# Shaping a minibinder against a response regulator domain

The target is a response regulatory domain-containing protein. Its binding site centres on a helix with exposed nonpolar side chains, bordered by an acidic loop and a strand.

Target sequence: MTSPSTILVVEDEPLVSMALVDDLETEGFVVIETANAAQAVKILETRSDIRIIITDVDMPGTMDGLMLAAAVADRWPPIRIIVVSGHRSVDITDIPDGSVFYSKPYRSAEIIETMNEMLA

The starting binder, with 68 residues and two helices: GPSEYFTLEEMKELYRLIKRKVALLKKQVKEAKDGEDKEELKFKRNRNKSYAKRAKREVKEEERRLAQ

The binder's P2, Y5, F6, M11, L14, L17 and I18 together cover the target's P14, L15, V16, M18 and A19. From the binder's second helix, R47, Y51 and R54 form hydrogen bonds to the target's backbone. Every structure and binding outcome described here is computed rather than measured.

## I18→N and R54→S

What happens with asparagine at binder position 18 and serine at 54? The predicted effect is strongly negative. I18 rests against the target's P14 and M18, while R54 touches target P14 and bonds to the backbone of D12. The replacements only graze the surface, and the binder shifts. Lost packing is a likely cause, though either substitution could be responsible.

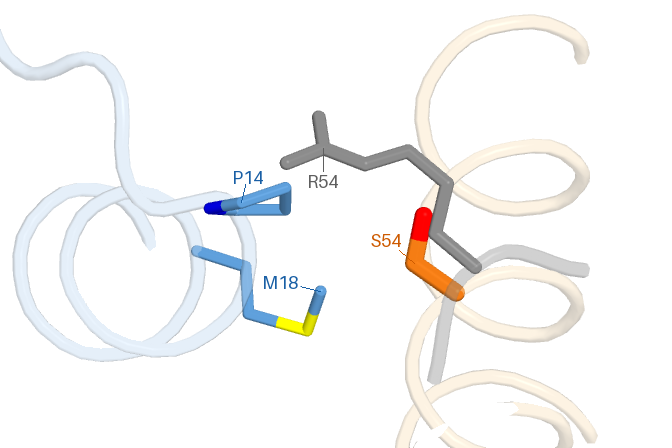
R54→S near target P14 and M18, with the old side chain gray, the new one orange and target residues blue. Throughout, dashed lines are the polar contacts of just the one model drawn; a bond that most other predictions lack is treated as absent in the text.

## L17→Y and K21→M

Can the first helix take tyrosine at 17 and methionine at 21? The pair has a large negative predicted effect. Both original residues lie against the target's M18, and K21 forms a salt bridge with target E33. Methionine cannot supply that charge, but the design has no reliable placement, so its new contacts are unknown.

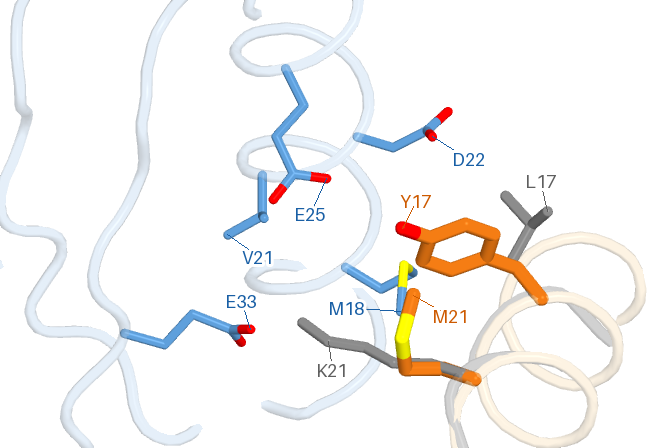
L17→Y and K21→M overlaid on the earlier pose, near target M18, D22 and E33.

## E40→L

What does leucine do at position 40, in the second helix? Its predicted effect is strongly positive, and this becomes the best design so far. The glutamate has no stable partner, whereas leucine meets the target's I32, plausibly extending the nonpolar interface onto the strand. Binder F43 also gains contact with target T34, and binder K21 trades target E33 for E25.

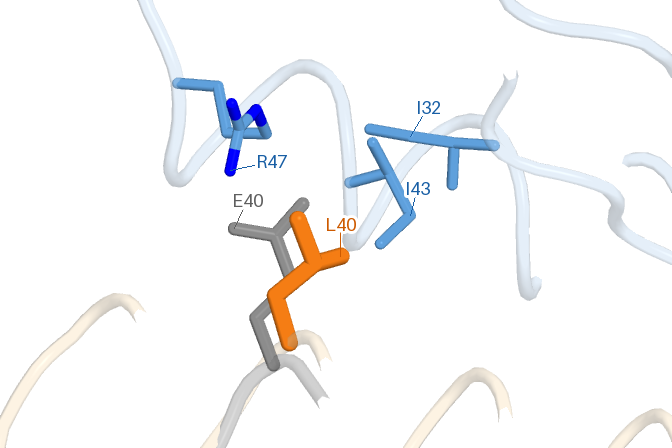
E40→L beside the target's I32, I43 and R47, with the old binder overlaid on the new pose.

## L17→P and R47→E

With L40 carried forward, how do proline at 17 and glutamate at 47 fare? Together their predicted effect is strongly negative. L17 contacts the target's M18 and D22, but proline scarcely reaches M18. E47 still engages target T34 and A35, though no longer E33. Proline may distort the first helix, but the charge reversal could also contribute.

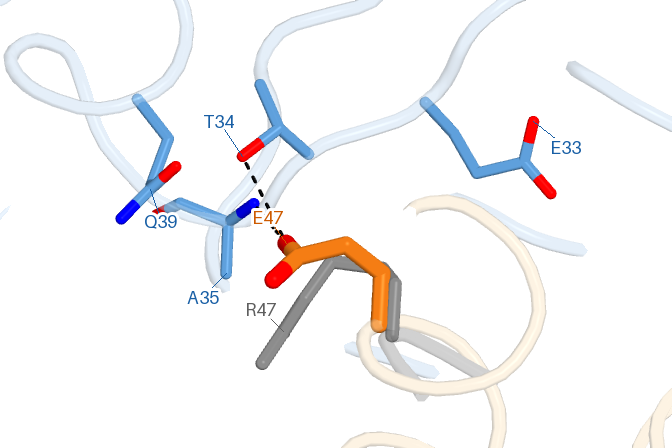
R47→E beside target E33, T34, A35 and Q39.

## P2→K and F6→I

Suppose the opening loop carries lysine at 2 and isoleucine at 6: what follows? A large negative effect is predicted. P2 normally touches the target's L15, and F6 spans its L15, V16 and A19. A charge and a smaller side chain may cover this nonpolar patch poorly, although the variant cannot be placed with enough confidence to tell.

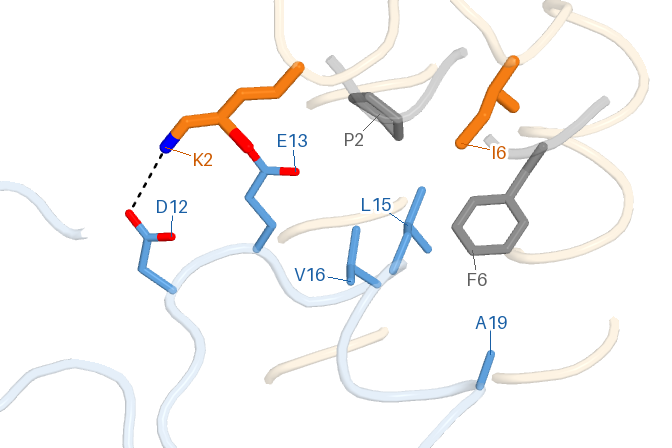
P2→K and F6→I near target L15, V16 and A19.

## K21→Y

How does tyrosine compare with lysine at 21? The predicted effect is negative, and large. Both side chains lean on the target's M18, but only lysine pairs with target E25. This suggests that a positive charge matters at this acidic edge of the site.

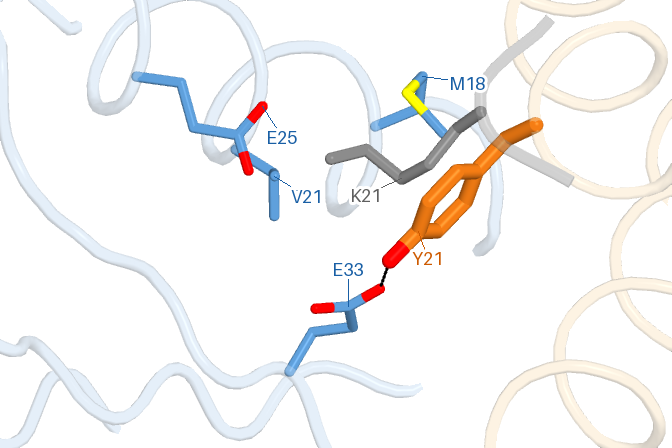
K21→Y among target M18, V21, E25 and E33.

## F43→S and Y51→N

What if two rings on the second helix become serine and asparagine? The prediction is a negative effect. F43 lies against the target's T34, Q39 and I43, while serine finds no lasting contact. N51 retains target P14 but loses tyrosine's contact with S17 and its bonds to the backbone of E11 and T34. The shorter side chains probably leave too much surface uncovered.

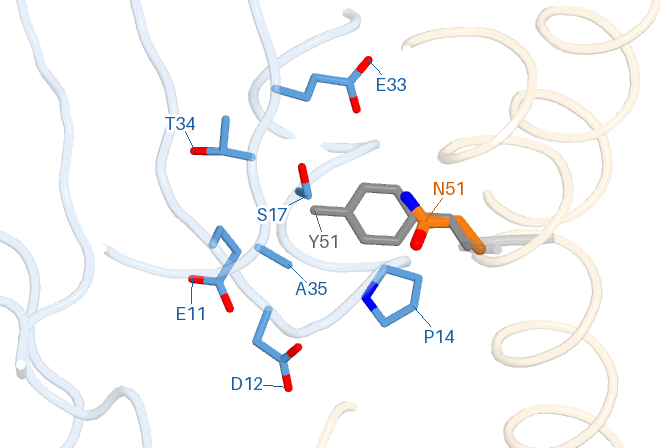
Y51→N near target E11, P14, S17 and T34.

## E58→Q

Does it matter if glutamate 58 becomes uncharged glutamine? It does, with a strongly negative predicted effect. E58 sits on the second helix near the target's E13, so removing its charge might be expected to relieve repulsion. Instead, no dependable pose emerges, and the contacts do not explain why.

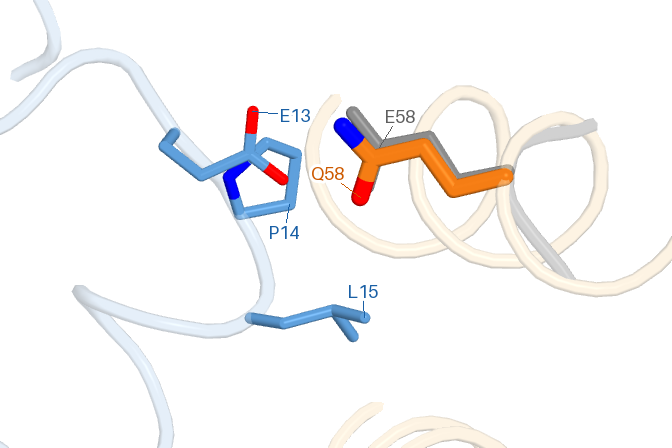
E58→Q overlaid on the earlier pose, beside target E13, P14 and L15.

## R47→L and Y51→F

What comes of leucine at 47 and phenylalanine at 51? The predicted effect is positive, and both join L40 in the best design so far. Leucine keeps arginine's packing against the target's E33 and T34. Phenylalanine gives up tyrosine's hydrogen bonds but nestles among target D12, P14, S17 and A35. Nonpolar packing seems to suit this region, though neither substitution can take the credit alone.

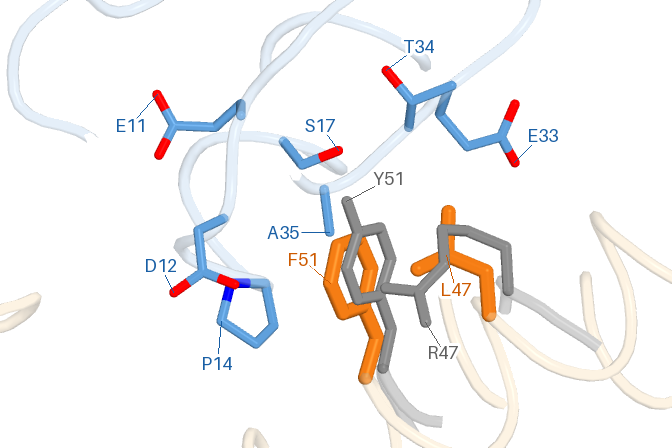
R47→L and Y51→F with target D12, P14, S17, E33, T34 and A35.

## F51→M

How does methionine do in place of the new phenylalanine? The predicted effect is about neutral, so F51 stays. Of the ring's four target partners, methionine keeps only P14. A flexible nonpolar side chain apparently serves about as well here, which the reduced contact alone would not suggest.

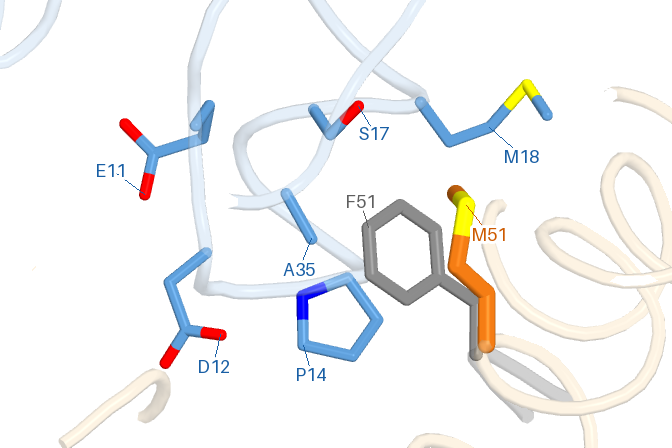
F51→M near target D12, P14, S17 and A35.

## K44→Y and L47→R

What if position 44 takes tyrosine while 47 returns to arginine? This combination is negative in its predicted effect. K44 bonds to the backbone of target V31 and pairs with E33; tyrosine instead contacts E33 and its backbone. Binder R47 adds polar bonds to the target's E11, S17 and E33. Meanwhile binder L17 and K21 lose target D22, M18 and E25, which may outweigh the gains.

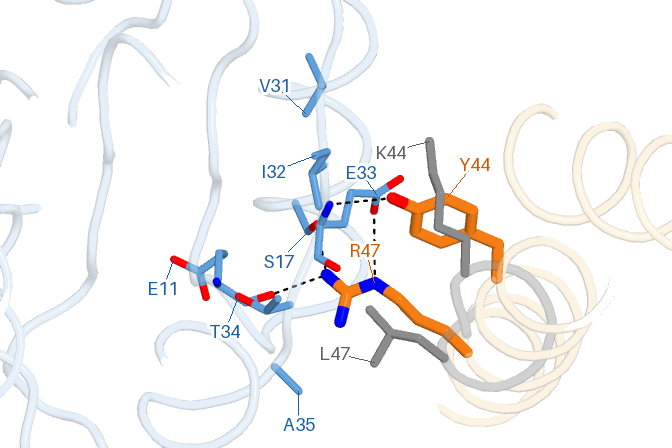
K44→Y and L47→R with target E11, S17, V31 and E33.

## F43→E

Can glutamate stand in for phenylalanine at 43? The predicted effect comes out negative. Glutamate forms a salt bridge with the target's K42, but the ring's packing against target T34 and Q39 disappears, and binder L40 leaves target I32. The ion pair seems a poor trade for that packing.

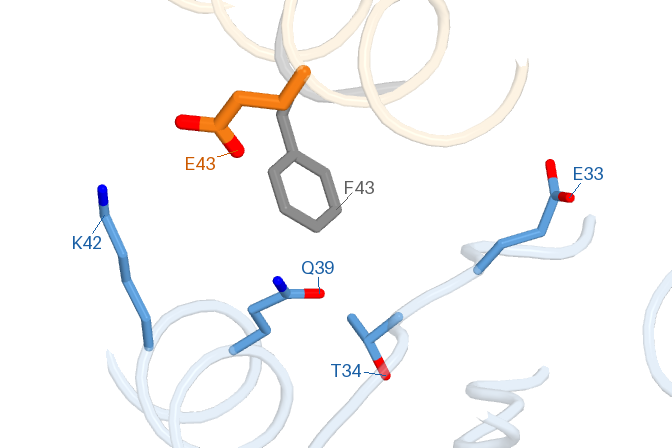
F43→E beside target T34, Q39 and K42.

## L14→G and A55→Y

What results from glycine at 14 in the first helix and tyrosine at 55 in the second? A strongly negative effect is predicted. L14 covers the target's L15, M18 and A19, whereas glycine only brushes L15. Tyrosine keeps alanine's contact with target L15, adds P14 and bonds to E13, but the binder's opening loop loses contacts. A cavity at 14, crowding at 55, or both could be responsible.

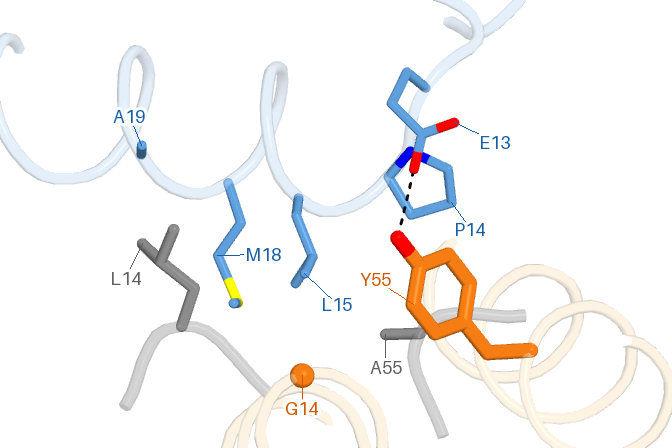
L14→G and A55→Y around target E13, P14, L15, M18 and A19.

## K44→Q and N46→E

How does the design respond to glutamine at 44 and glutamate at 46? The predicted effect is essentially neutral, and neither is kept. Glutamine replaces lysine's salt bridge and backbone bond with packing against target I32 and E33 and a bond to the E33 backbone. Position 46 has no consistent target contact either way. The charge at 44 therefore appears dispensable.

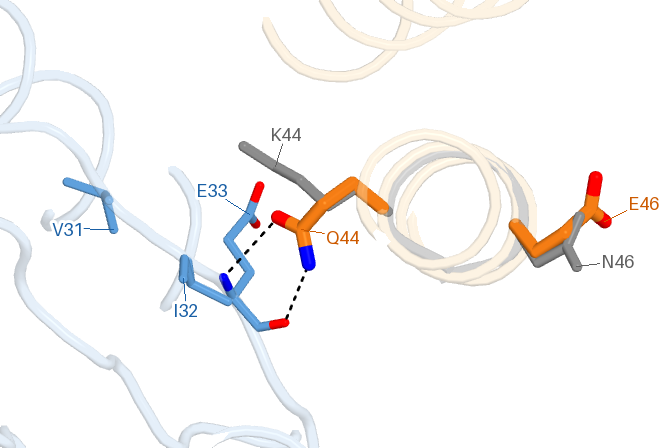
K44→Q and N46→E with target V31, I32 and E33.

## F51→Y and A55→L

What about restoring tyrosine at 51 alongside leucine at 55? Their predicted effect is heavily negative. Tyrosine regains its bond to the backbone of target E11, and leucine touches target L15 as alanine does. However, binder I18 loses target P14, and binder R54 loses its salt bridge to target D12. Bulk at 55 may disturb the fit, though this design does not isolate it.

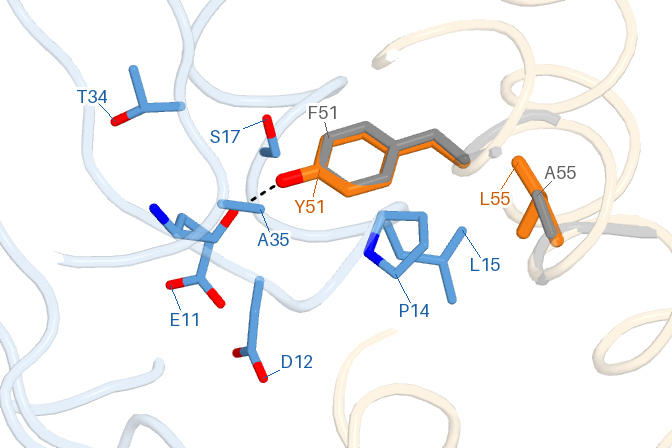
F51→Y and A55→L near target E11, D12, P14 and L15.

## E58→F

What would an aromatic ring do at 58? It has a large negative effect in the prediction. Phenylalanine removes the like-charge pairing with target E13 and reaches P14, while binder L17 and F51 lose target D22 and D12, respectively. Both uncharged replacements of E58 thus fare poorly, for reasons the contacts leave unclear.

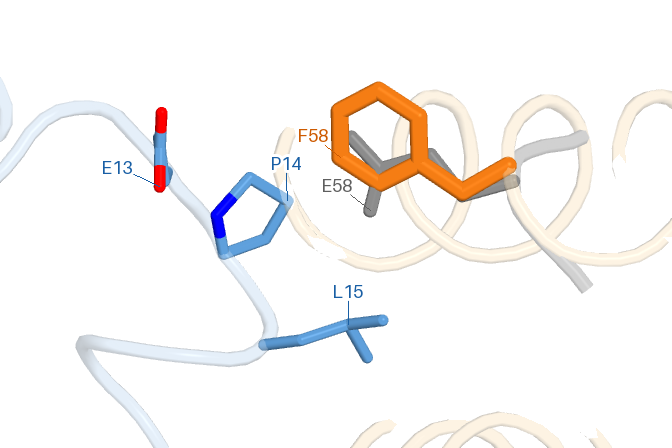
E58→F beside target E13, P14 and L15.

## I18→F

How does phenylalanine compare with isoleucine at 18? The predicted effect is sharply negative. Isoleucine fits against the target's P14 and M18 in the middle of the interface. A rigid ring may be too large for that space, but the variant yields no trustworthy pose to confirm it.

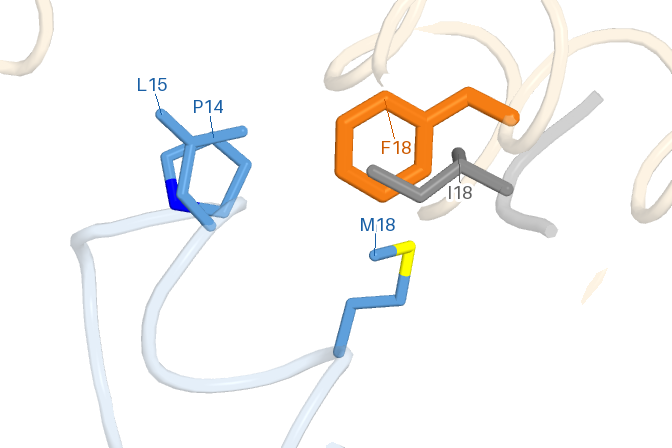
I18→F near target P14, L15 and M18.

## A55→E

What does glutamate bring to position 55? The effect is predicted to be strongly negative. It adds target P14 to alanine's contact with L15, but binder F51 loses target D12, and binder R54 moves its salt bridge from target D12 to E13. Every design with a larger residue here fares much worse, suggesting limited room, and the nearby acidic loop may also disfavor glutamate.

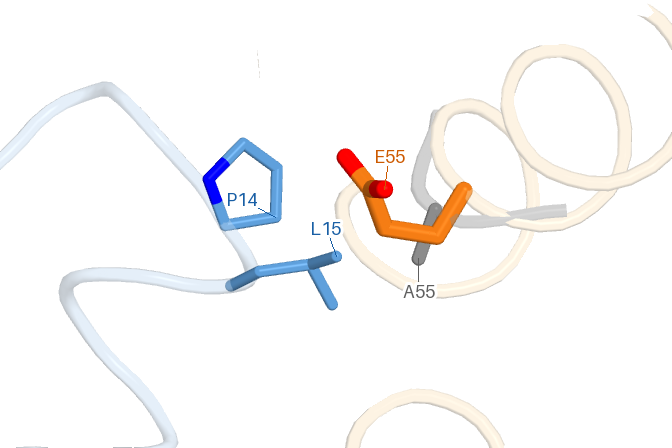
A55→E beside target P14 and L15.

## What this target wants from a binder

The best design overall carries E40→L, R47→L and Y51→F. Their combined predicted effect relative to the start is strongly positive, and the interface is modelled with confidence.

Final sequence: GPSEYFTLEEMKELYRLIKRKVALLKKQVKEAKDGEDKELLKFKRNLNKSFAKRAKREVKEEERRLAQ

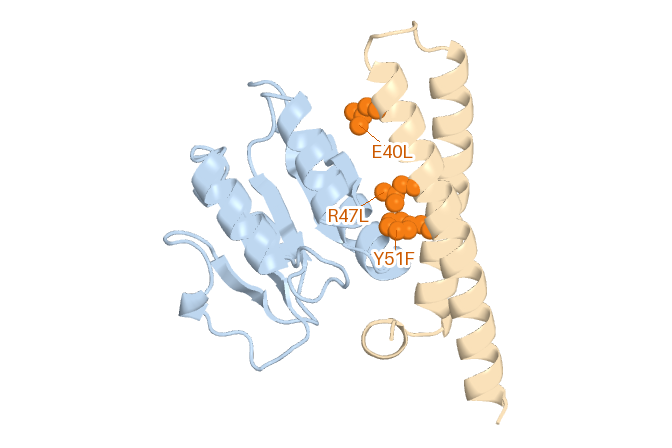
The final complex, with the target pale blue, the binder pale orange and the side chains that differ from the start as orange spheres.

The predictions favor close nonpolar cover of the target's P14, L15, V16, M18 and A19, supplied chiefly by binder F6, L14, L17 and I18. They also favor extending that cover along the target's strand and adjoining loops, with leucine at binder positions 40 and 47, phenylalanine at 43, and phenylalanine or methionine at 51.

Around this core, they prefer lysine at 21 near the target's acidic residues, a small alanine at 55 and, without a clear explanation, glutamate at 58. Binder R54 pairs with target D12, and position 44 appears to accept lysine or glutamine. The predictions argue against enlarging 18 or 55, placing glycine or proline on the first helix's contact face, and giving up established packing for a new polar bond.